# An antibody Fv against a GNAT family acetyltransferase

A tryptophan set in a helix is the most distinctive residue of this site on a GNAT family acetyltransferase from unclassified Lachnospiraceae. All structures and outcomes here were computed, not measured.

Target: MTKREDLLSLGFYERSPYTGSDGQMRYRIAKEEDKEAGTKELVCTIWPGPYSFDHTDDTQKITFRADFSEDGMNEIITWLNQKSDDYQDNPAYGIHD

Starting Fv: VH: QVQLVESGGGVVQPGRSLRLSCAASGFTLSNYNMHWVRQAPGKGLEWVAVILKVWGKTYYTDSVKGRFTISRDNSKNTLYLQMNTLRAEDTAVYYCARGNGGDSRKGDGDLAVWGKGTTVTVSS VL: DIQMTQSPSSLSASVGDRVTITCRASQSVEFFLNWYQQKPGKAPKLLIYAAKNLESGVPSRFSGSGSGTDFTLTISSLQPEDFATYYCQQVLKYPLTFGGGTKVEIK

This is the structural model for those sequences.
């Protein structure tokens, strides 16, 4: 389970993405701004691991977008916890051993 | 245009098997969680099964576990529901529906794309 | 399994009426609650996702509220095209159960 205290302040995300995990589920939270649309979002991406975001094929990734705010961060946490069980029993990990 | 088209429904006797197909167009099926939902005549909606984007992991409603198999063929961009040991209570219109797999501004907006449905009648 | 109870099972209303439909979950589903509209012979149409958010192209007279176990779909001024059956669905835990439906009929 991911909790708010496992994640960083909004000020951190103004400058840098953050990568974490919940067991076998990997996630990355980053700011995205679209100046044409006037939007500023937190974008959370999950993937099964074991590789980093940059070394994982995009077809293995799912994203969730929320407003750049504490409410948006709480929505991301709820979403991460909803997805968590789907990512814990990767059958490929047993094969790679 | 994003579209889902089911086929393979029909009239069958109890104990027989039937395979439903759901042809997807306008999107890559394997990038989304894909669902089957059914509706018995005059009744409400019942969620049946999902195949997830992540590893093709599957979940089923209890009444179909062990009898139904959801699968996909990515080369044909087609979702399937193999229905074995059919029972009278499986009589329904079967819909395929696209779930989450892409970007969303909020939550799992979930079953926004539905097929037209295909009718399965299980009777003696 | 999470059971979804809709109330009422049917209602009669006139054009222009405010209509309220409720959905209760047997345990918390947080914000993972969708609303659908279905007309006879047609596939369901998504109206509301994540409890409160209108799907694209859905008229603003539809609104959703609630979180946790108690949810409401409101139609602020019923139109002729709104006579249909409405379903809630929880999408937190498998199986992704629907409510029993609420049929909105012409009075």

Binder residues are marked HC (heavy chain) or LC (light chain) and numbered sequentially along each chain; unmarked residues are the target's. Each variant was built on and compared with the incumbent, the best design so far.

## 1. LC 96

Tyrosine in place of LC Leu96 improved predicted binding and became the incumbent. The CDR-L3 leucine had no steady contact, and the tyrosine only grazed Gln82. LC Tyr94 gained a hydrogen bond to Asp86, while HC Trp55 lost one to Asn90, so any benefit was probably indirect.

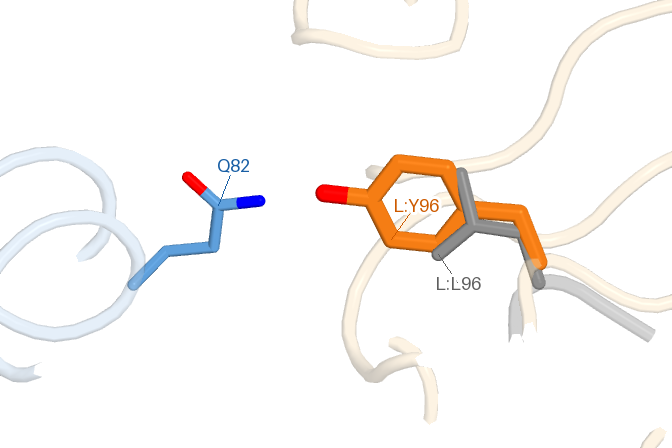
Tyrosine in place of LC Leu96 near Gln82, with old side chains gray, new ones orange and target residues blue. Only one of the repeated predictions is pictured each time, with dashes for its possible hydrogen bonds; only those that persist from model to model count as bonds in the text.

## 2. HC 54 and 104, LC 94

According to the model, methionine in place of HC Val54, glutamate in place of HC Ser104 and arginine in place of LC Tyr94 likely diminished binding. Methionine kept valine's packing on Pro48 and Tyr87, and arginine turned the Asp86 hydrogen bond into a salt bridge. However, position 104 lost its backbone bond to Thr63, and HC Asp108 its salt bridge to Lys83. These CDR-H3 losses may have outweighed the new pairing.

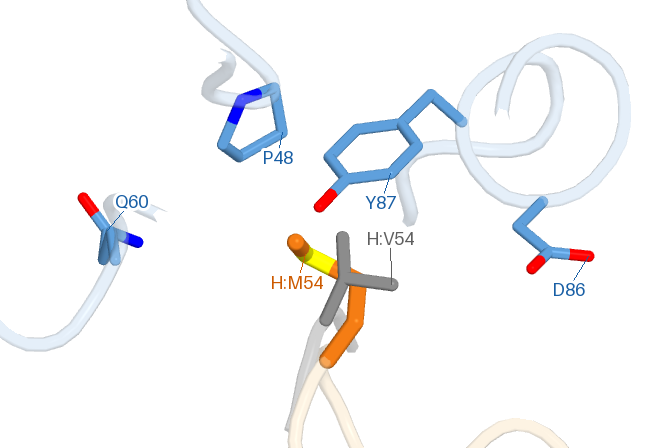
Methionine in place of HC Val54, with Pro48, Asp86 and Tyr87.

## 3. HC 52 and 102, LC 94

The variant with isoleucine in place of HC Leu52 and alanines in place of HC Gly102 and LC Tyr94 was predicted to reduce affinity. Position 102 kept its backbone bond to Thr63, but Asp86 lost the tyrosine's hydrogen bond and most of the leucine's packing. CDR-H3 salt bridges to Arg65 and Asp67 also disappeared, leaving several plausible causes.

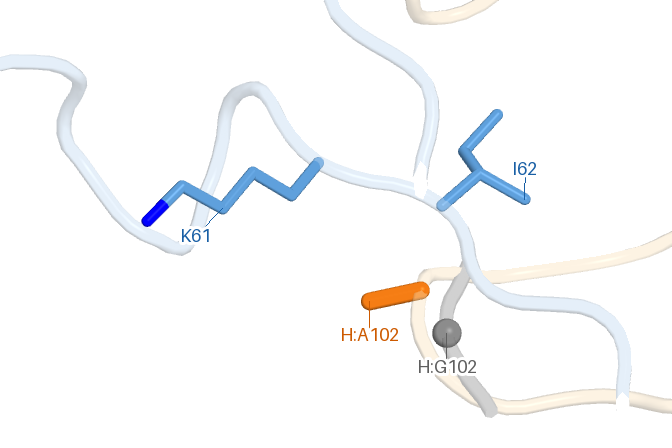
Alanine in place of HC Gly102, with Lys61 and Ile62.

## 4. HC 55, 103 and 108

Aspartate in place of HC Trp55, with tryptophans in place of HC Asp103 and HC Asp108, severely impaired predicted binding. The original CDR-H2 tryptophan had covered Gln24, Pro48 and Tyr87 through Pro91, while the aspartates paired with Arg65 and Lys83. The variant could not be placed reliably, perhaps because it gave up a broad ring and both complementary charges at once.

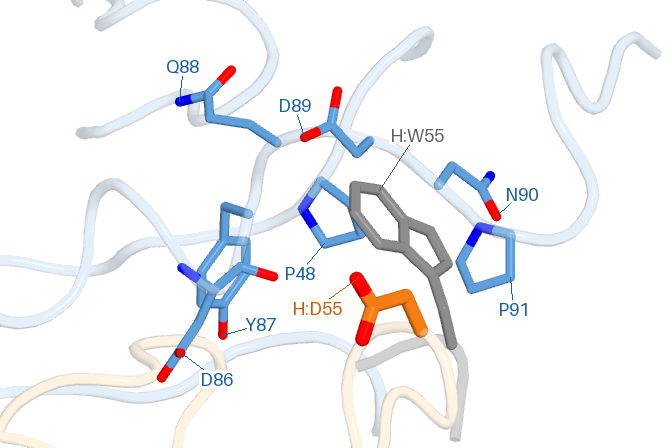
Aspartate in place of HC Trp55, laid onto the incumbent's pose near Pro48, Tyr87 and Pro91.

## 5. HC 31, LC 53 and 92

In the model, histidine in place of HC Asn31, arginine in place of LC Asn53 and tyrosine in place of LC Leu92 likely enhanced binding, and all were carried forward. The CDR-L2 asparagine had made no steady contact; the longer, charged arginine packed on Phe64, hydrogen-bonded to the Arg65 backbone and paired with Glu75. Histidine firmed up a faint contact with Thr59, and position 92 added a backbone bond to its Gln82 packing. Together these apparently outweighed the loss of HC Asp103's salt bridge to Arg65.

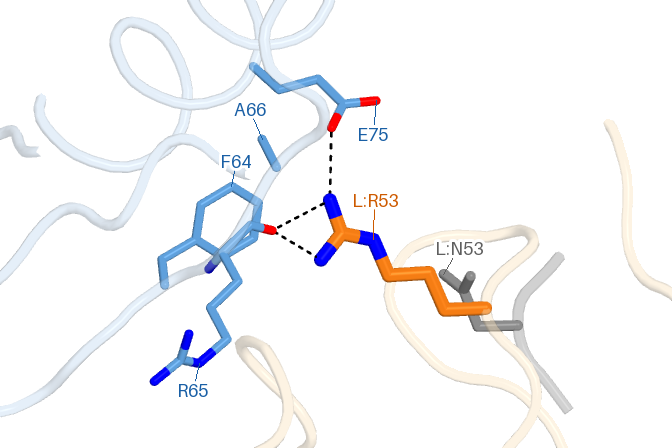
Arginine in place of LC Asn53, with Phe64, Arg65 and Glu75.

## 6. HC 107, LC 31 and 32

With arginine in place of HC Gly107, tyrosine in place of LC Phe31 and tryptophan in place of LC Phe32, computed affinity fell sharply. The arginine reached Phe64 and Glu75, and the tryptophan kept the packing on Thr78, Trp79 and Gln82. But position 31 lost Phe64, Glu75 and Thr78, and the pose shifted. The added bulk may have crowded this patch.

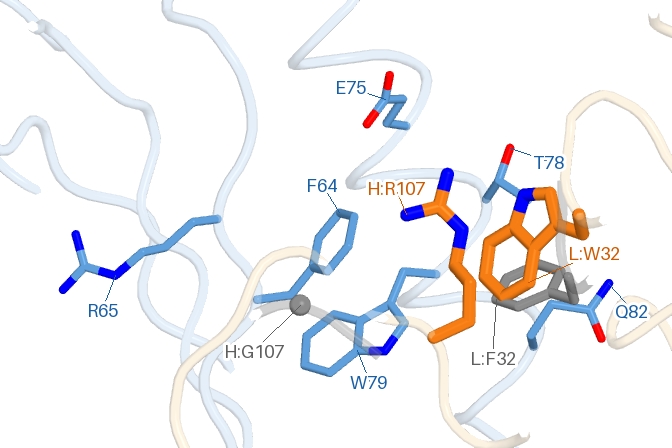
Tryptophan in place of LC Phe32 and arginine in place of HC Gly107, with Phe64, Glu75 and Trp79.

## 7. HC 104, LC 31 and 92

Alanine in place of HC Ser104, tyrosine in place of LC Phe31 and valine in place of LC Tyr92 greatly impaired modelled binding. Position 104 gained a backbone bond to Arg65, and the new tyrosine bonded to the Glu75 backbone but missed Phe64. The short valine only brushed Gln82. New hydrogen bonds seemingly could not replace the lost aromatic packing.

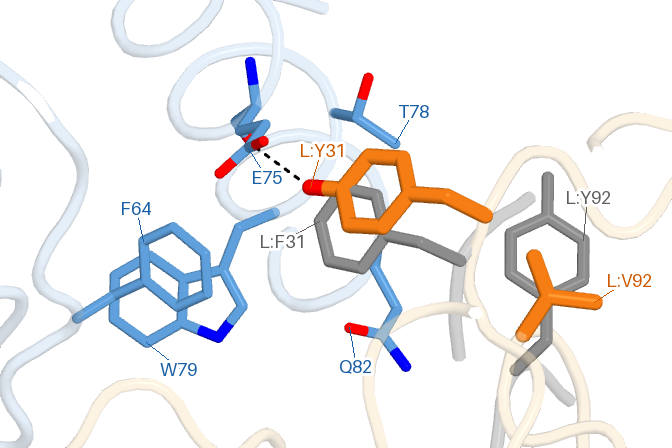
Tyrosine in place of LC Phe31 and valine in place of LC Tyr92, with Phe64, Glu75 and Gln82.

## 8. HC 101, LC 32 and 94

The model indicated that aspartate in place of HC Gly101, leucine in place of LC Phe32 and histidine in place of LC Tyr94 likely weakened binding considerably. Aspartate gained packing on Ile62, but histidine lost the Asp86 hydrogen bond. Leucine retained Gln82 while losing Thr78 and Trp79, suggesting that spanning this helix face took more than hydrophobicity.

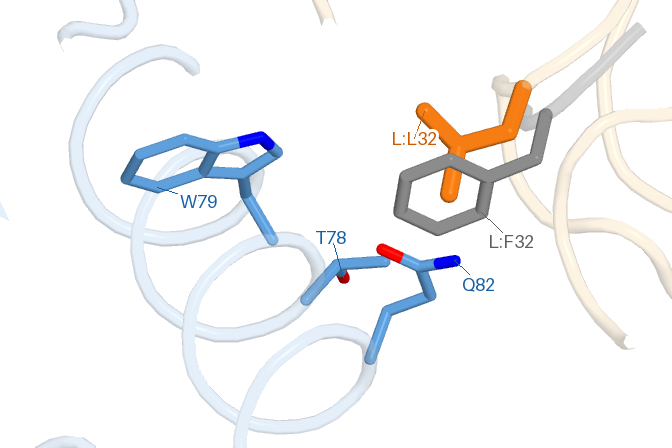
Leucine in place of LC Phe32, with Thr78, Trp79 and Gln82.

## 9. HC 54, 55 and 106

The variant carrying isoleucine in place of HC Val54, leucine in place of HC Trp55 and histidine in place of HC Lys106 was classed as strongly affinity-reducing by the model. Isoleucine added Gln60 and Ile62, and histidine lost only a faint Thr63 contact. Leucine kept just Pro48 and Asn90 from the tryptophan's wide footprint, making it the likeliest cause.

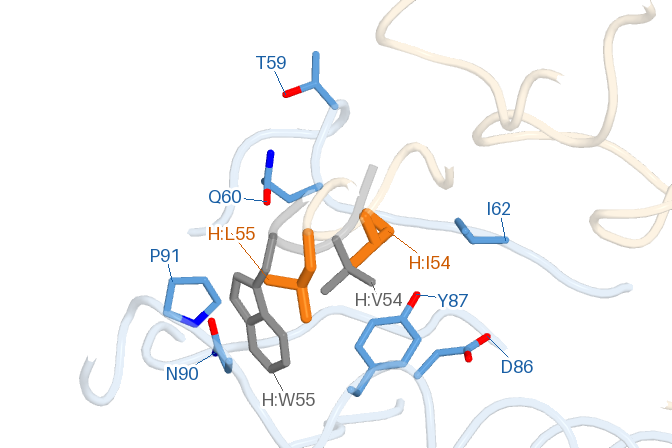
Leucine in place of HC Trp55 and isoleucine in place of HC Val54, with Ile62, Tyr87 and Asn90.

## 10. HC 55, LC 30 and 53

Tyrosine in place of HC Trp55, valine in place of LC Glu30 and serine in place of LC Arg53 impaired predicted binding. Tyrosine preserved much of the ring packing and bonded to the Tyr87 backbone, though it missed Gln24 and Asp89. Valine still packed on Thr78. Serine, short and uncharged, lost every arginine contact, which probably contributed.

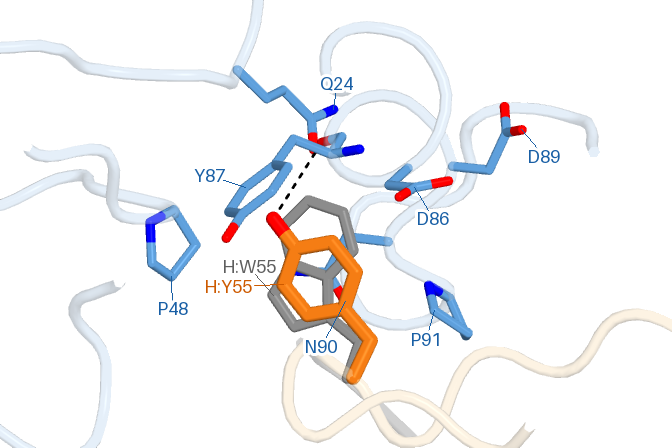
Tyrosine in place of HC Trp55, with Pro48, Tyr87 and Pro91.

## 11. HC 53 and 106, LC 94

By the model's estimate, leucine in place of HC Lys53, serine in place of HC Lys106 and lysine in place of LC Tyr94 likely enhanced binding, giving a new incumbent. Leucine kept the packing on Gln60 and Ile62 but lost hydrogen bonds to the Thr59 and Lys61 backbones. Position 106, previously just grazing Thr63, packed on Phe64 and bonded through its backbone to Trp79, perhaps because serine could sit closer. The new lysine formed a salt bridge with Asp86. Arginine had done so in variant 2, so that bridge alone guaranteed no gain.

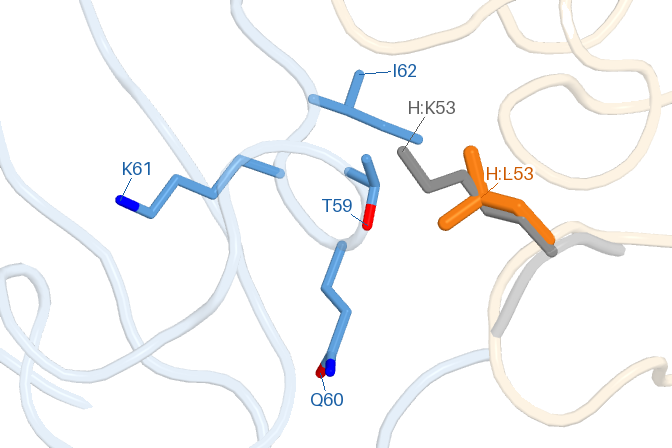
Leucine in place of HC Lys53, with Gln60, Lys61 and Ile62.

## 12. LC 96

Glycine in place of LC Tyr96 was predicted to be roughly affinity-neutral, and the incumbent stayed. Only the faint Gln82 contact vanished. The ring therefore looked dispensable in this background, and the contacts left its earlier advantage over leucine unexplained.

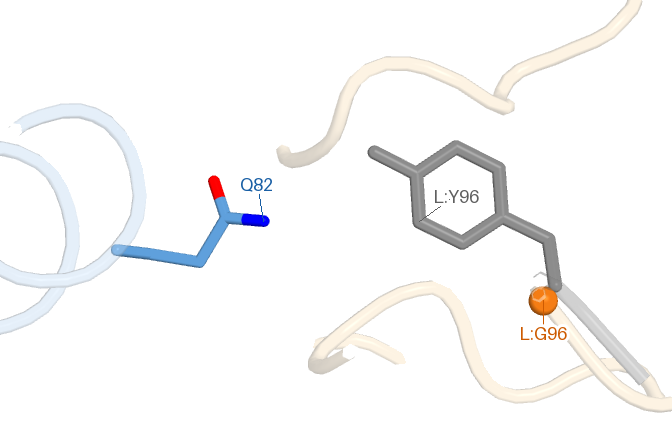
Glycine in place of LC Tyr96, near Gln82.

## 13. HC 55, LC 31 and 92

Valine in place of HC Trp55, glutamine in place of LC Phe31 and arginine in place of LC Tyr92 impaired computed binding. Valine reached only Pro48, glutamine traded the ring's packing for a hydrogen bond to Thr78, and position 92 still packed on Gln82 but lost its backbone bond. The pose shifted, plausibly because three rings were removed together.

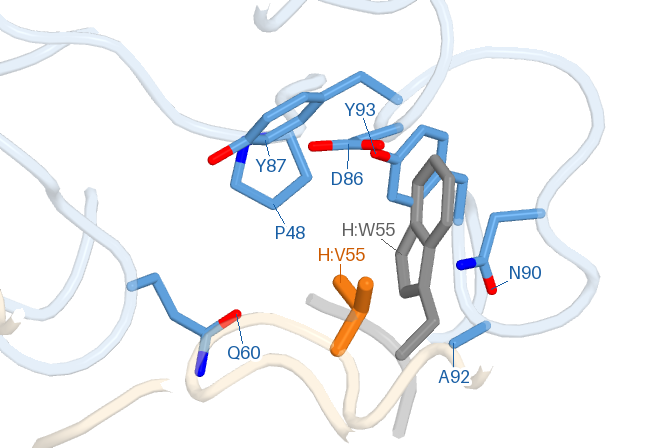
Valine in place of HC Trp55, with Pro48, Tyr87 and Asn90.

## 14. HC 31, LC 32 and 92

According to the model, glutamine in place of HC His31 and serines in place of LC Phe32 and LC Tyr92 likely diminished binding substantially. Glutamine maintained the Thr59 packing, but the small serines only skimmed the helix where the rings had packed. HC Ser106 also lost Phe64 and Trp79, suggesting that the disruption spread to CDR-H3.

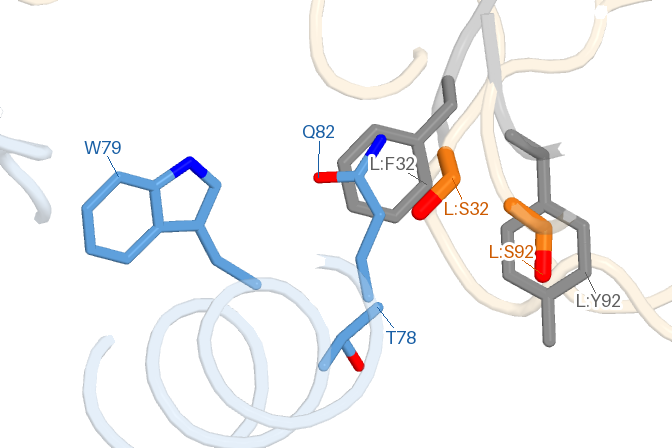
Serines in place of LC Phe32 and LC Tyr92, with Thr78, Trp79 and Gln82.

## 15. HC 54 and 59, LC 53

The variant with isoleucine in place of HC Val54, serine in place of HC Tyr59 and tyrosine in place of LC Arg53 had lower predicted affinity. Isoleucine matched valine's contacts, but serine lost the Asp86 hydrogen bond. Tyrosine offered Glu75 only a hydrogen bond and lost Phe64 and Arg65. The pose shifted, and a new salt bridge from LC Lys52 to Glu75 apparently did not compensate.

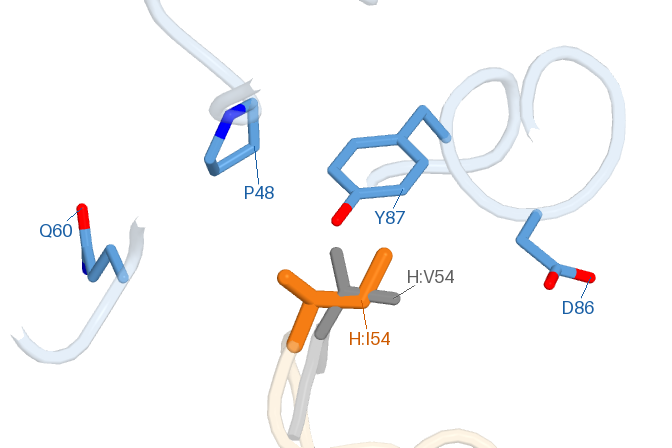
Isoleucine in place of HC Val54, with Pro48 and Tyr87.

## What the predictions favored

The best design was variant 11, which retained the edits of variants 1 and 5. Its interface was modelled confidently, and its predicted binding far exceeded the starting design's.

Final Fv: VH: QVQLVESGGGVVQPGRSLRLSCAASGFTLSHYNMHWVRQAPGKGLEWVAVILLVWGKTYYTDSVKGRFTISRDNSKNTLYLQMNTLRAEDTAVYYCARGNGGDSRSGDGDLAVWGKGTTVTVSS VL: DIQMTQSPSSLSASVGDRVTITCRASQSVEFFLNWYQQKPGKAPKLLIYAAKRLESGVPSRFSGSGSGTDFTLTISSLQPEDFATYYCQQVYKKPYTFGGGTKVEIK

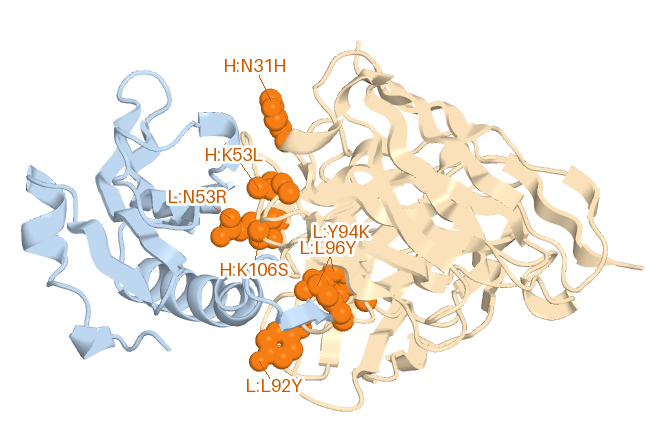
The final complex, with the target pale blue, the binder pale orange and side chains that differ from the start as orange spheres.

The predictions favored aromatic coverage of two patches: tryptophan at HC 55 over Pro48 and Tyr87 through Pro91, and phenylalanines at LC 31 and 32 with tyrosine at LC 92 across Phe64, Glu75, Thr78, Trp79 and Gln82. Around these, the preferred design had aliphatic side chains at HC 52 to 54, histidine at HC 31 and a small serine at HC 106.

Its charges complemented the target: arginine at LC 53 for Glu75, aspartate at HC 108 for Lys83, and lysine at LC 94 for Asp86, which also accepted a hydrogen bond from HC Tyr59.

The predictions disfavored shrinking the interface rings, adding bulk around LC 31 and 32, and removing LC Arg53 or the partners of Asp86. Because those edits were tested in groups, their individual costs remained inferences.